# Editing a nanobody against bacterial CutA

The target was the bacterial divalent-cation tolerance protein CutA.

Target sequence: MILVATTTPDRATADAIAAALVEQRLAACVQISGPITSVYRWEGAVETGQEWLCTAKTTAERWLEVERLVTELHPYETPELIATPITHASPVYAEWLREQVAESAGRSR

Starting nanobody, numbered sequentially along the chain: QVQLVESGGGLVQAGGSLRLSCVVSGSIDLNKWFGWYRQAPGKQRELVAAIAKNGYPFYVDSVKGRFTISKDNAKKTVYLQMNSLKPEDTADYFCNLYKGPPPHGQVWGQGTQVTVSS

Folding the sequences together gives this model.
């Protein structure tokens, strides 16, 4: 299981990405946090911006599909799109999560 | 260098229609995300509609069913068809894309004014 993070420039964009991931069964749930402050270096200067954070829970088997969908919907040319392993999860939650992103037939991979 | 030029705004009565155009110039294909934003007097600029890289459209609830975003790659133009206009749609309308790492790489047009009279 993995936790996938991406950031968006507008709350409405975060909402659209979150809905698409859940509706297409590519994530079990997505939490939207924000506004958040992003601090980064761009063209030699340290800059500050406001963003919204999407945190999706899914399986490693879904990563390439998640990456493709988020990349297609994302306004940024080079969006933050990263995954971290979920090392521990409660058994009932883990079972529910896997069921939400399971393919309709024959795809336990 | 990428530039965006909006046009098609004007004065229209409630219930009327307008079609906004955003002409994209420079060495760029339209296989990108484009957004239409609006800013009413005394309000923050807000996303109204967007078209994803794959062509999938997105709308905020206040305009869903009334507005349609589209693009014409041959004309390098992004459109916003606005039907059933209401006085609350009165705003400056801007098209936008992102270039480079976020959030620094925004490209905005100059805007086009839409006024909807009752």
């Amino acid at each position: 299981m993995i936790l996938v993070a991406t950031t968006t420039p507008d709350r409405a964009t975060a909402d659209a990405i979150a809905a698409a991931l859940v509706e297409q069964r590519l994530a079990a749930c997505v939490q939207i946090s924000g506004p958040i402050t992003s601090v980064y270096r761009w063209e030699g200067a340290v800059e500050t911006g406001q963003e919204w954070l999407c945190t999706a829970k899914t399986t490693a088997e879904r990563w390439l599909e998640v990456e493709r969908l988020v990349t297609e919907l994302h306004p940024y040319e080079t969006p933050e799109l990263i995954a971290t392993p979920i090392t521990h999860a409660s058994p009932v939650y883990a079972e529910w999560l896997r069921e939400q992103v399971a393919e309709s037939a024959g795809r336990s991979r | 260098q990428v530039q965006l030029v909006e046009s098609g705004g004007g004065l229209v009565q409630a219930g009327g229609s307008l079609r906004l155009s955003c002409v994209v110039s420079g060495s760029i294909d339209l296989n990108k995300w484009f957004g239409w934003y609006r800013q009413a007097p005394g309000k923050q600029r807000e996303l109204v509609a967007a078209i994803a890289k794959n062509g999938y459209p997105f709308y905020v609830d206040s305009v869903k069913g009334r507005f349609t975003i589209s693009k014409d790659n041959a004309k390098k133009t992004v459109y916003l068809q606005m039907n059933s206009l209401k006085p609350e749609d009165t705003a400056d309308y801007f098209c936008n894309l992102y270039k480079g790492p976020p959030p620094h790489g925004q490209v905005w047009g100059q805007g086009t004014q839409v006024t909807v009279s009752s």

Every structure here, and every gain, loss or tie, is a computational estimate rather than a measurement.

## Candidate 1: F58W, Y98F, P102R

Together, F58W, Y98F and P102R were predicted to weaken binding relative to the starting design. Both aromatic replacements kept their predecessors' contacts. In the binder's CDR3, P102 had rested against target Y76 and T78, whereas arginine reached target T7 and Y40 and formed salt bridges with E51 and E80. Lost contacts elsewhere, including the hydrogen bond from binder K53 to the target's Y76 backbone, may have offset the charge pairing.

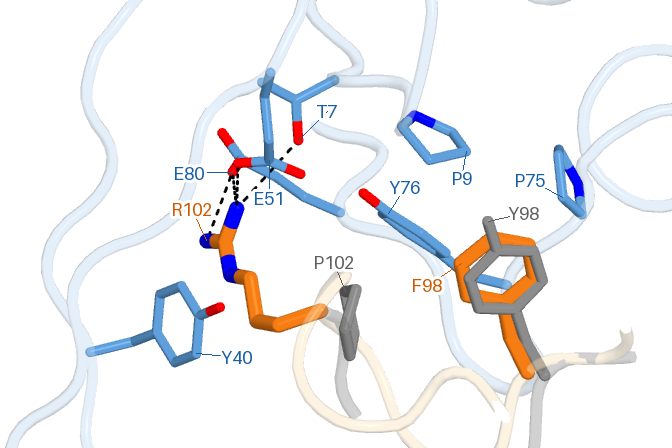
Y98F and P102R near target P9, E51, Y76 and E80, with old side chains gray, new ones orange and target residues blue. These views use one predicted model apiece and draw its polar contacts as dashes; some don't hold up in repeat predictions, and the text doesn't count them.

## Candidate 2: Y56P, P101R

Predicted affinity fell with Y56P and P101R. Proline in CDR2 removed a glancing contact with target L73. In CDR3, arginine gave up P101's packing on target W42 to reach T7 and T78 and pair with the acidic E51 and E80. Again, new salt bridges were not enough, and the starting design remained the best so far.

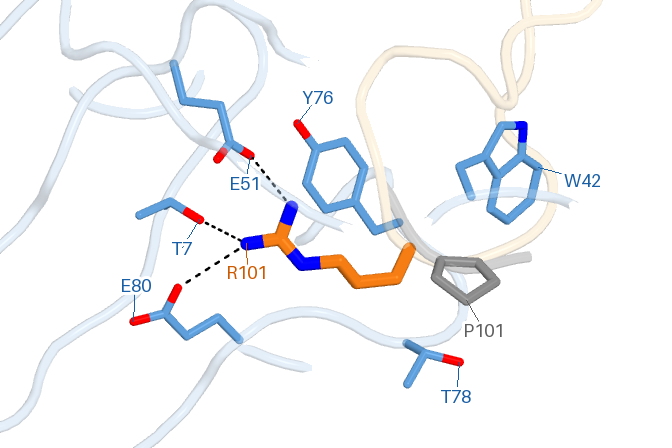
P101R among target T7, W42, E51, T78 and E80.

## Candidate 3: W33L, P103V

W33L with P103V made binding far less likely, by the model. W33 in CDR1 had lain against target H74 and P75, and P103 in CDR3 against target Y40. The edited nanobody could not be placed reliably, so its contacts offer no explanation. Losing a broad aromatic surface or a loop-stiffening proline could each have mattered.

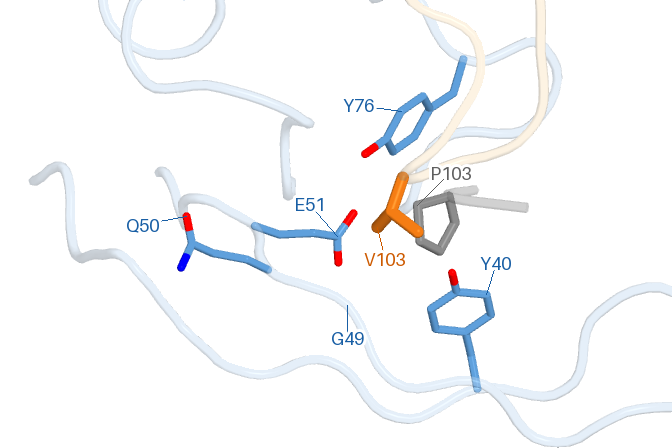
P103V beside target Y40, E51 and Y76.

## Candidate 4: K99L, P102G

The CDR3 edits K99L and P102G were predicted to be helpful. Leucine, like lysine, only grazed target E77. Glycine traded proline's packing on target Y76 and T78 for a backbone hydrogen bond with T78, while binder P103 took up contact with Y76. Glycine's flexibility and free backbone NH may have let the loop settle differently. Both edits were carried forward into a new best design so far.

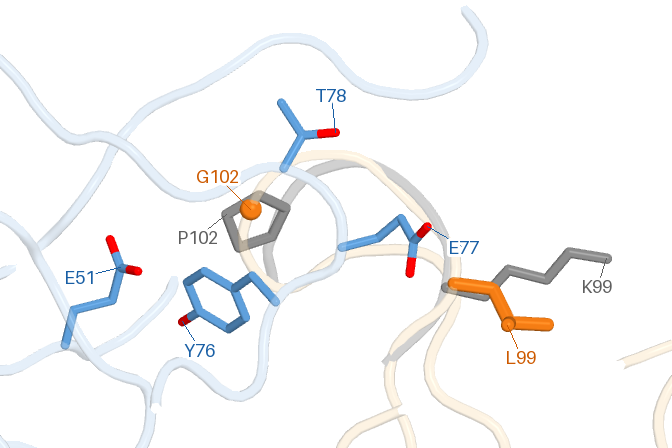
P102G and K99L near target Y76, E77 and T78.

## Candidate 5: Y56F, Y98N

With Y56F and Y98N, predicted affinity dropped sharply. Phenylalanine brushed target L73 much as tyrosine had. The smaller N98 stayed against target P75 and Y76 but no longer reached P9. Binder G102 also lost its bond with target T78, and binder P103 left Y76, suggesting that CDR3 had shifted unfavorably.

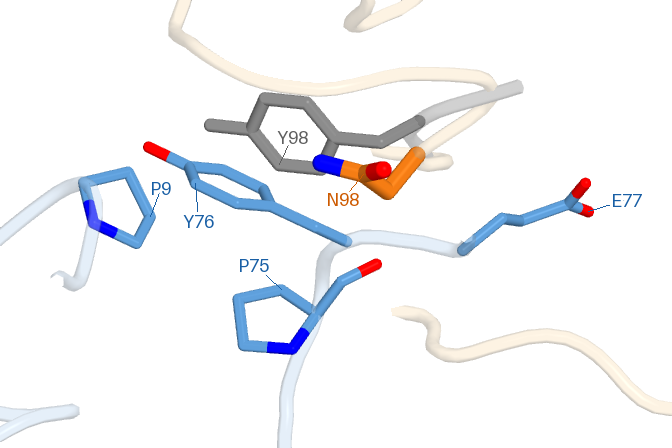
Y98N beside target P9, P75 and Y76.

## Candidate 6: W33F, Y98N

The pair W33F and Y98N was predicted to be very harmful. F33 kept tryptophan's contacts with target H74 and P75 and added L73, but N98 retained only P75, losing P9 and Y76. Binder L99 gained a backbone bond with target E77, while binder G102 lost its own with T78. Weaker CDR3 packing may have contributed, and the best design so far stood.

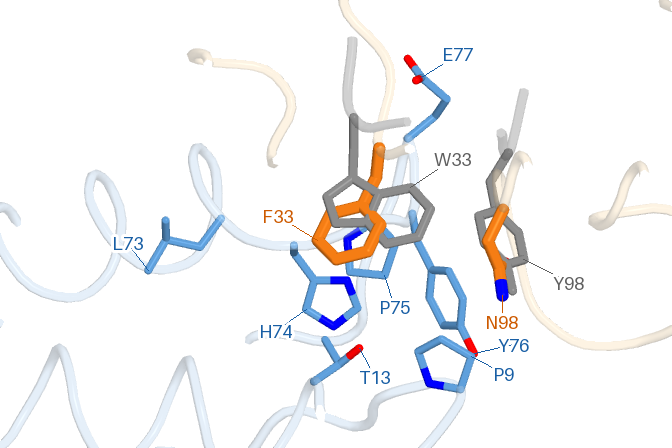
W33F and Y98N with target P9, L73, H74, P75 and Y76.

## Candidate 7: F58I, H104A

The nanobody carrying F58I and H104A was predicted to bind more tightly. In CDR2, isoleucine kept contact with A16 on a target helix but lost A12. In CDR3, alanine preserved histidine's packing on target Y40 and W42, added E47, and hydrogen-bonded to Y40 through its backbone.

Binder G100 now paired with the backbone of target E77 and T78, replacing the bond from G102. A small residue at 104 may have let the loop sit closer, though neither edit was tried alone. This became the best design so far.

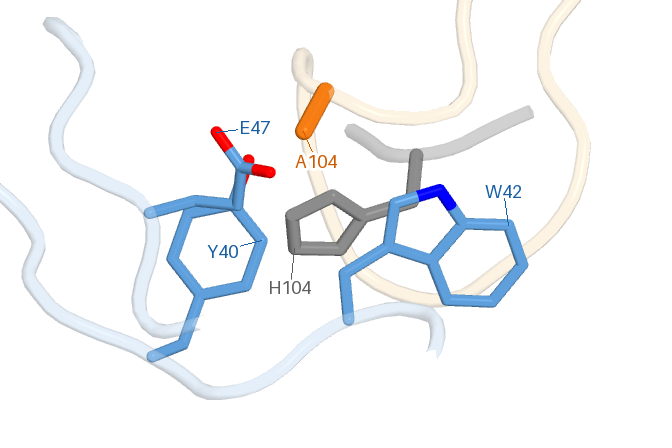
H104A against target Y40, W42 and E47.

## Candidate 8: Y98Q, A104S

Y98Q and A104S lowered predicted affinity greatly. Glutamine held on to target P9 and P75 but not Y76. Serine hydrogen-bonded to target E47, yet gave up alanine's packing and its backbone bond to Y40. Binder G100 also lost its pairing with target E77 and T78, so the new polar contact apparently came with a poorer loop fit.

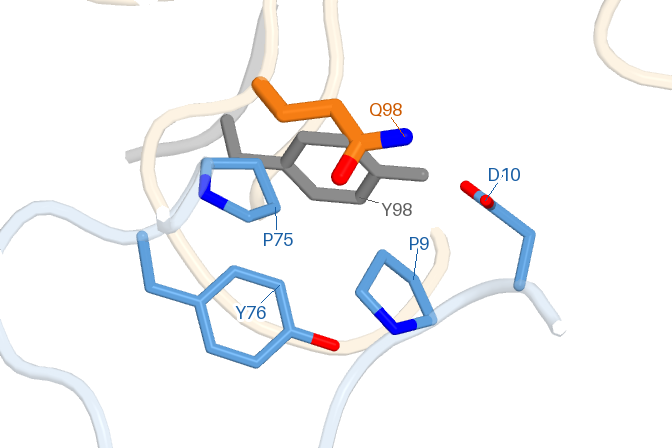
Y98Q near target P9, P75 and Y76.

## Candidate 9: W33I, P103H, G105M

Binding was much less likely, by the model, after W33I, P103H and G105M. These replaced the binder's aromatic against target H74 and P75, its proline against Y40 and E51, and a glycine skimming W42. No dependable binding arrangement emerged. As in candidate 3, an aliphatic residue at 33 accompanied the loss of P103, leaving their effects entangled.

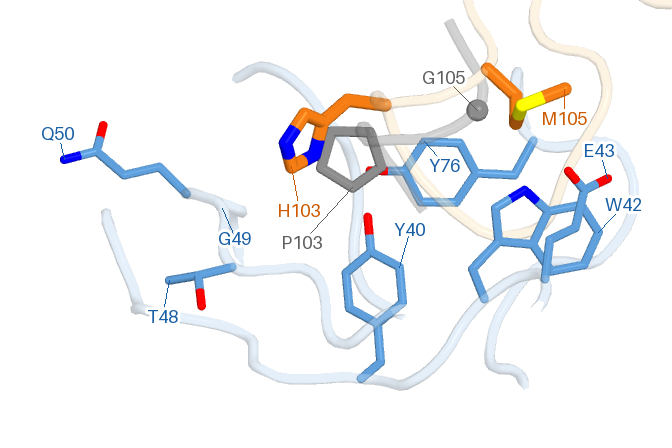
P103H and G105M near target Y40, W42 and Y76.

## Candidate 10: Y98N, G102I

Y98N combined with G102I was predicted to bind more weakly. N98 left target P9 and P75, kept Y76 and made a backbone bond with E77. Where glycine had scarcely met the target, isoleucine packed on its Y40 and W42. Binder A104 switched its backbone bond from target Y40 to W42, hinting that the added bulk displaced the loop.

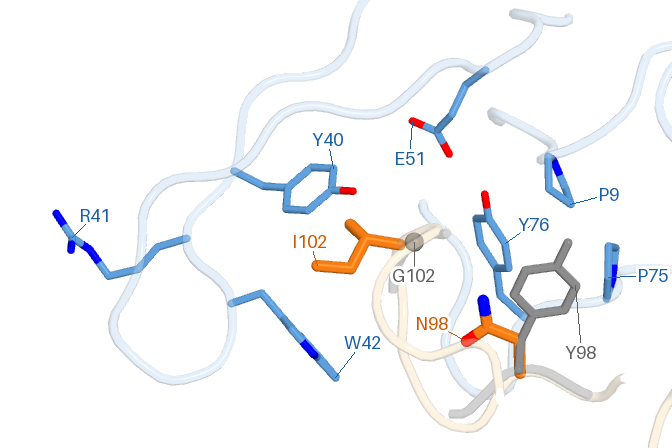
Y98N and G102I with target P9, Y40, W42, P75 and Y76.

## Candidate 11: K53N, A104D

The model rated K53N with A104D as harmful. In CDR2, asparagine kept lysine's hydrogen bonds with target T71 and E72 but lost the one to the Y76 backbone. D104 hydrogen-bonded to target Y40, but left W42 and put a negative charge close to E47. Repulsion between those acids plausibly added to the cost.

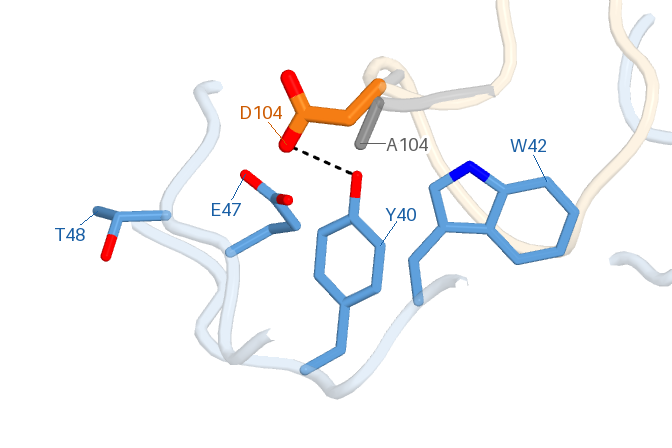
A104D beside target Y40, W42 and E47.

## Candidate 12: A52R, P101Y, P103I

A large fall in predicted affinity followed A52R, P101Y and P103I. R52 packed on target L73 as alanine had, but neighboring binder K53 lost its bonds with target T71 and E72, possibly through crowding. Y101 kept target T78 and lost W42. I103 added target G49 and Y76 to proline's contacts, yet this wider reach did not rescue the candidate.

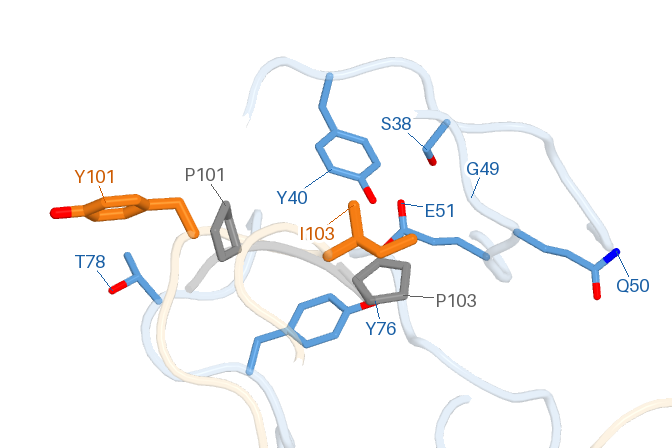
P103I and P101Y among target Y40, G49, E51, Y76 and T78.

## Candidate 13: A52D, G105D

Introducing A52D and G105D was predicted to be harmful. D52 exchanged alanine's nonpolar contact with target L73 for one with the acidic E72, an unpromising partner. Unlike glycine, D105 hydrogen-bonded to target Y40 and W42, but binder A104 stopped packing on those rings. The new bonds may thus have displaced a useful contact.

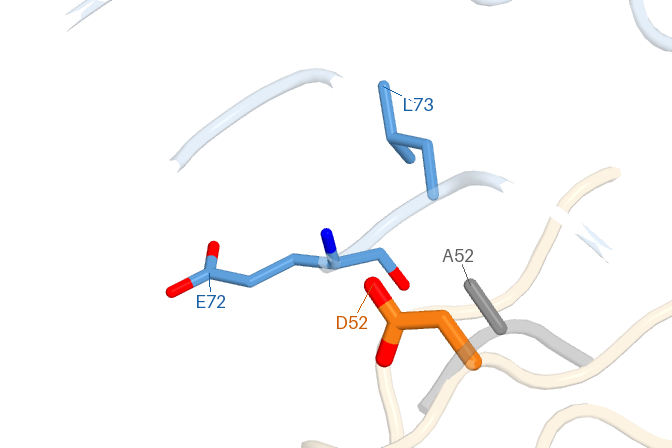
A52D next to target E72 and L73.

## Candidate 14: L99V, P101T

L99V and P101T were predicted to be harmless, leaving binding about the same. Valine packed on target W42, which leucine had only skimmed, while threonine kept proline's contact with target T78 and released W42. One contact may have compensated for the other. The best design so far kept L99 and P101.

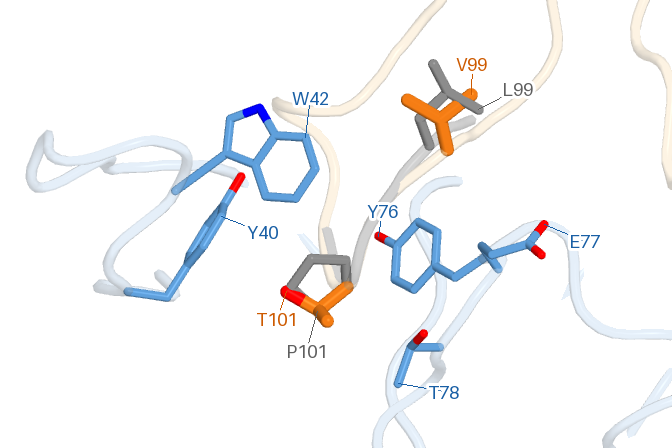
P101T and L99V near target W42, E77 and T78.

## Candidate 15: I58N, G105R

The candidate with I58N and G105R was predicted to bind far more weakly. N58 still met target A16, but offered a polar amide to a nonpolar side chain. R105 gained packing on target W42 and E47 and a salt bridge with E43. Meanwhile, binder A104 lost its packing on target Y40 and W42, as it had beside D105, suggesting that these side chains disturbed their neighbor.

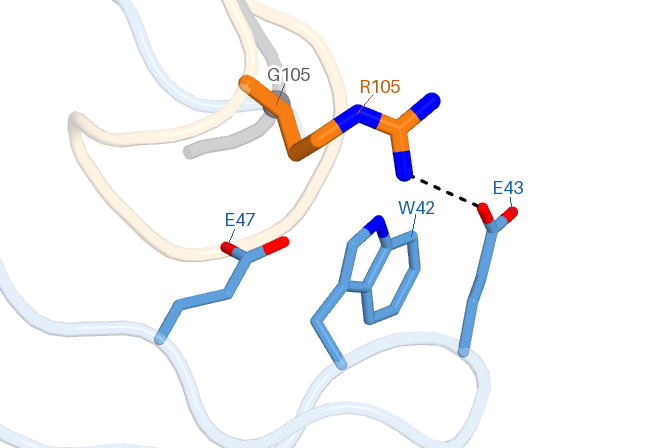
G105R with target W42, E43 and E47.

## Candidate 16: A52M, A104I

Predicted affinity fell steeply with A52M and A104I. Methionine still packed on target L73, and isoleucine kept all of alanine's contacts with target Y40, W42 and E47. The contacts do not explain the loss, although both edits added bulk where a methyl group had already reached the target.

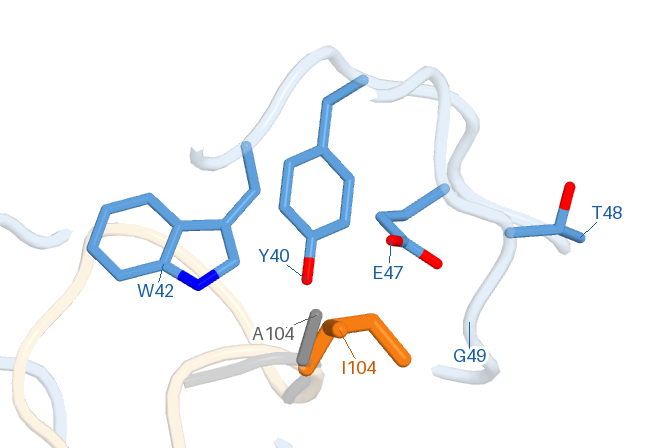
A104I against target Y40, W42 and E47.

## Candidate 17: Y98R, L99F, G105N

Y98R, L99F and G105N made binding less likely, by the model. R98 retained tyrosine's packing partners, F99 gained packing and a backbone bond with target E77, and N105 lay against target W42. However, binder G100 lost its bond with E77, binder K53 its backbone bond with target E72, and binder W33 its packing on target H74. These losses may have outweighed the local gains.

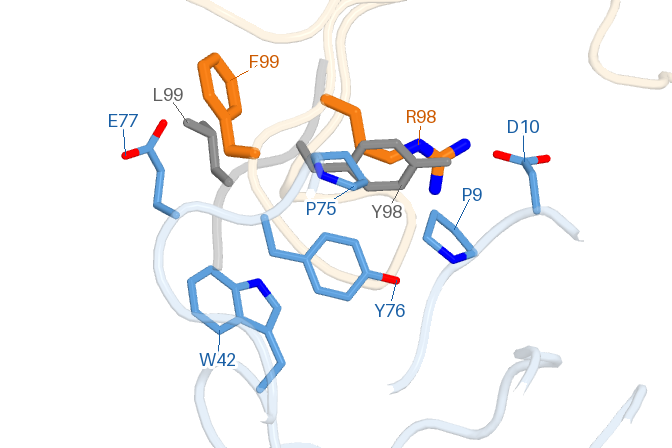
Y98R and L99F near target P9, P75, Y76 and E77.

## Candidate 18: W33F, Y98N, Q106A

Predicted affinity rose with W33F, Y98N and Q106A, and all were kept. F33 added target T13 and L73 to tryptophan's contacts with H74 and P75. N98 left target P9 and P75, stayed on Y76 and formed a backbone bond with E77. Neither glutamine nor alanine at binder position 106 touched the target consistently.

W33F and Y98N had fared very poorly in candidate 6. Here they accompanied I58, A104 and A106, so their effect apparently depended on the surrounding sequence, though no variant singled out the decisive difference.

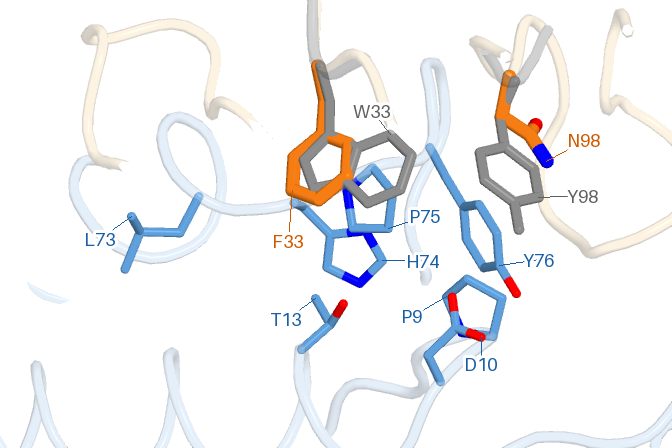
W33F and Y98N with target T13, L73, H74, P75 and Y76.

## The final design

Candidate 18 was the best overall, carrying W33F, F58I, Y98N, K99L, P102G, H104A and Q106A. It was predicted to bind far more tightly than the starting nanobody, with a confidently modelled interface.

Final sequence: QVQLVESGGGLVQAGGSLRLSCVVSGSIDLNKFFGWYRQAPGKQRELVAAIAKNGYPIYVDSVKGRFTISKDNAKKTVYLQMNSLKPEDTADYFCNLNLGPGPAGAVWGQGTQVTVSS

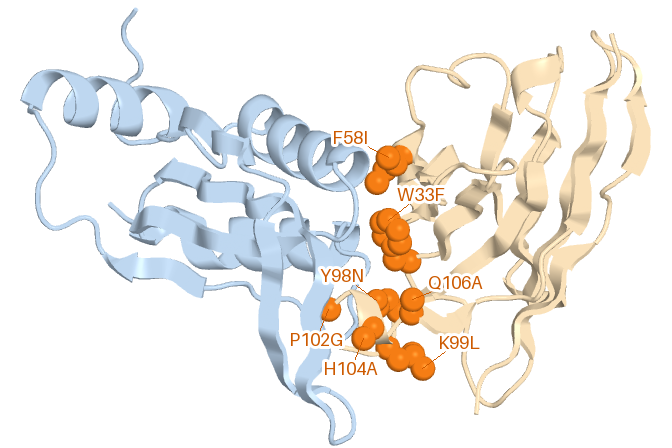
The final complex, with the target pale blue, the binder pale orange and side chains that differ from the start as orange spheres.

## What this target wants from a binder

The predictions favored an aromatic ring at binder position 33 against target L73, H74 and P75, a small A52 beside target L73, and a nonpolar residue at 58 against target A12 and A16. Polar contacts flanked this packing: binder K32 paired with target E77, binder K53 and N54 bonded to target E72, and framework Y37 bonded to target D10.

In CDR3, the model favored compact side chains and backbone hydrogen bonds. Binder N98 and G100 paired with the target's E77–T78 backbone, although asparagine at 98 was part of a gain in only one setting. Binder P101, P103 and A104 covered target Y40 and W42, with glycines at 102 and 105.

Since edits always came in groups, the warnings are inferences. The predictions discouraged aliphatic residues at 33, replacing P103, enlarging A52, G102, A104 or G105, and placing acids beside target E47 or E72. They also gave no support to adding arginines for the target's glutamates: every candidate that gained such a salt bridge was predicted to bind more weakly.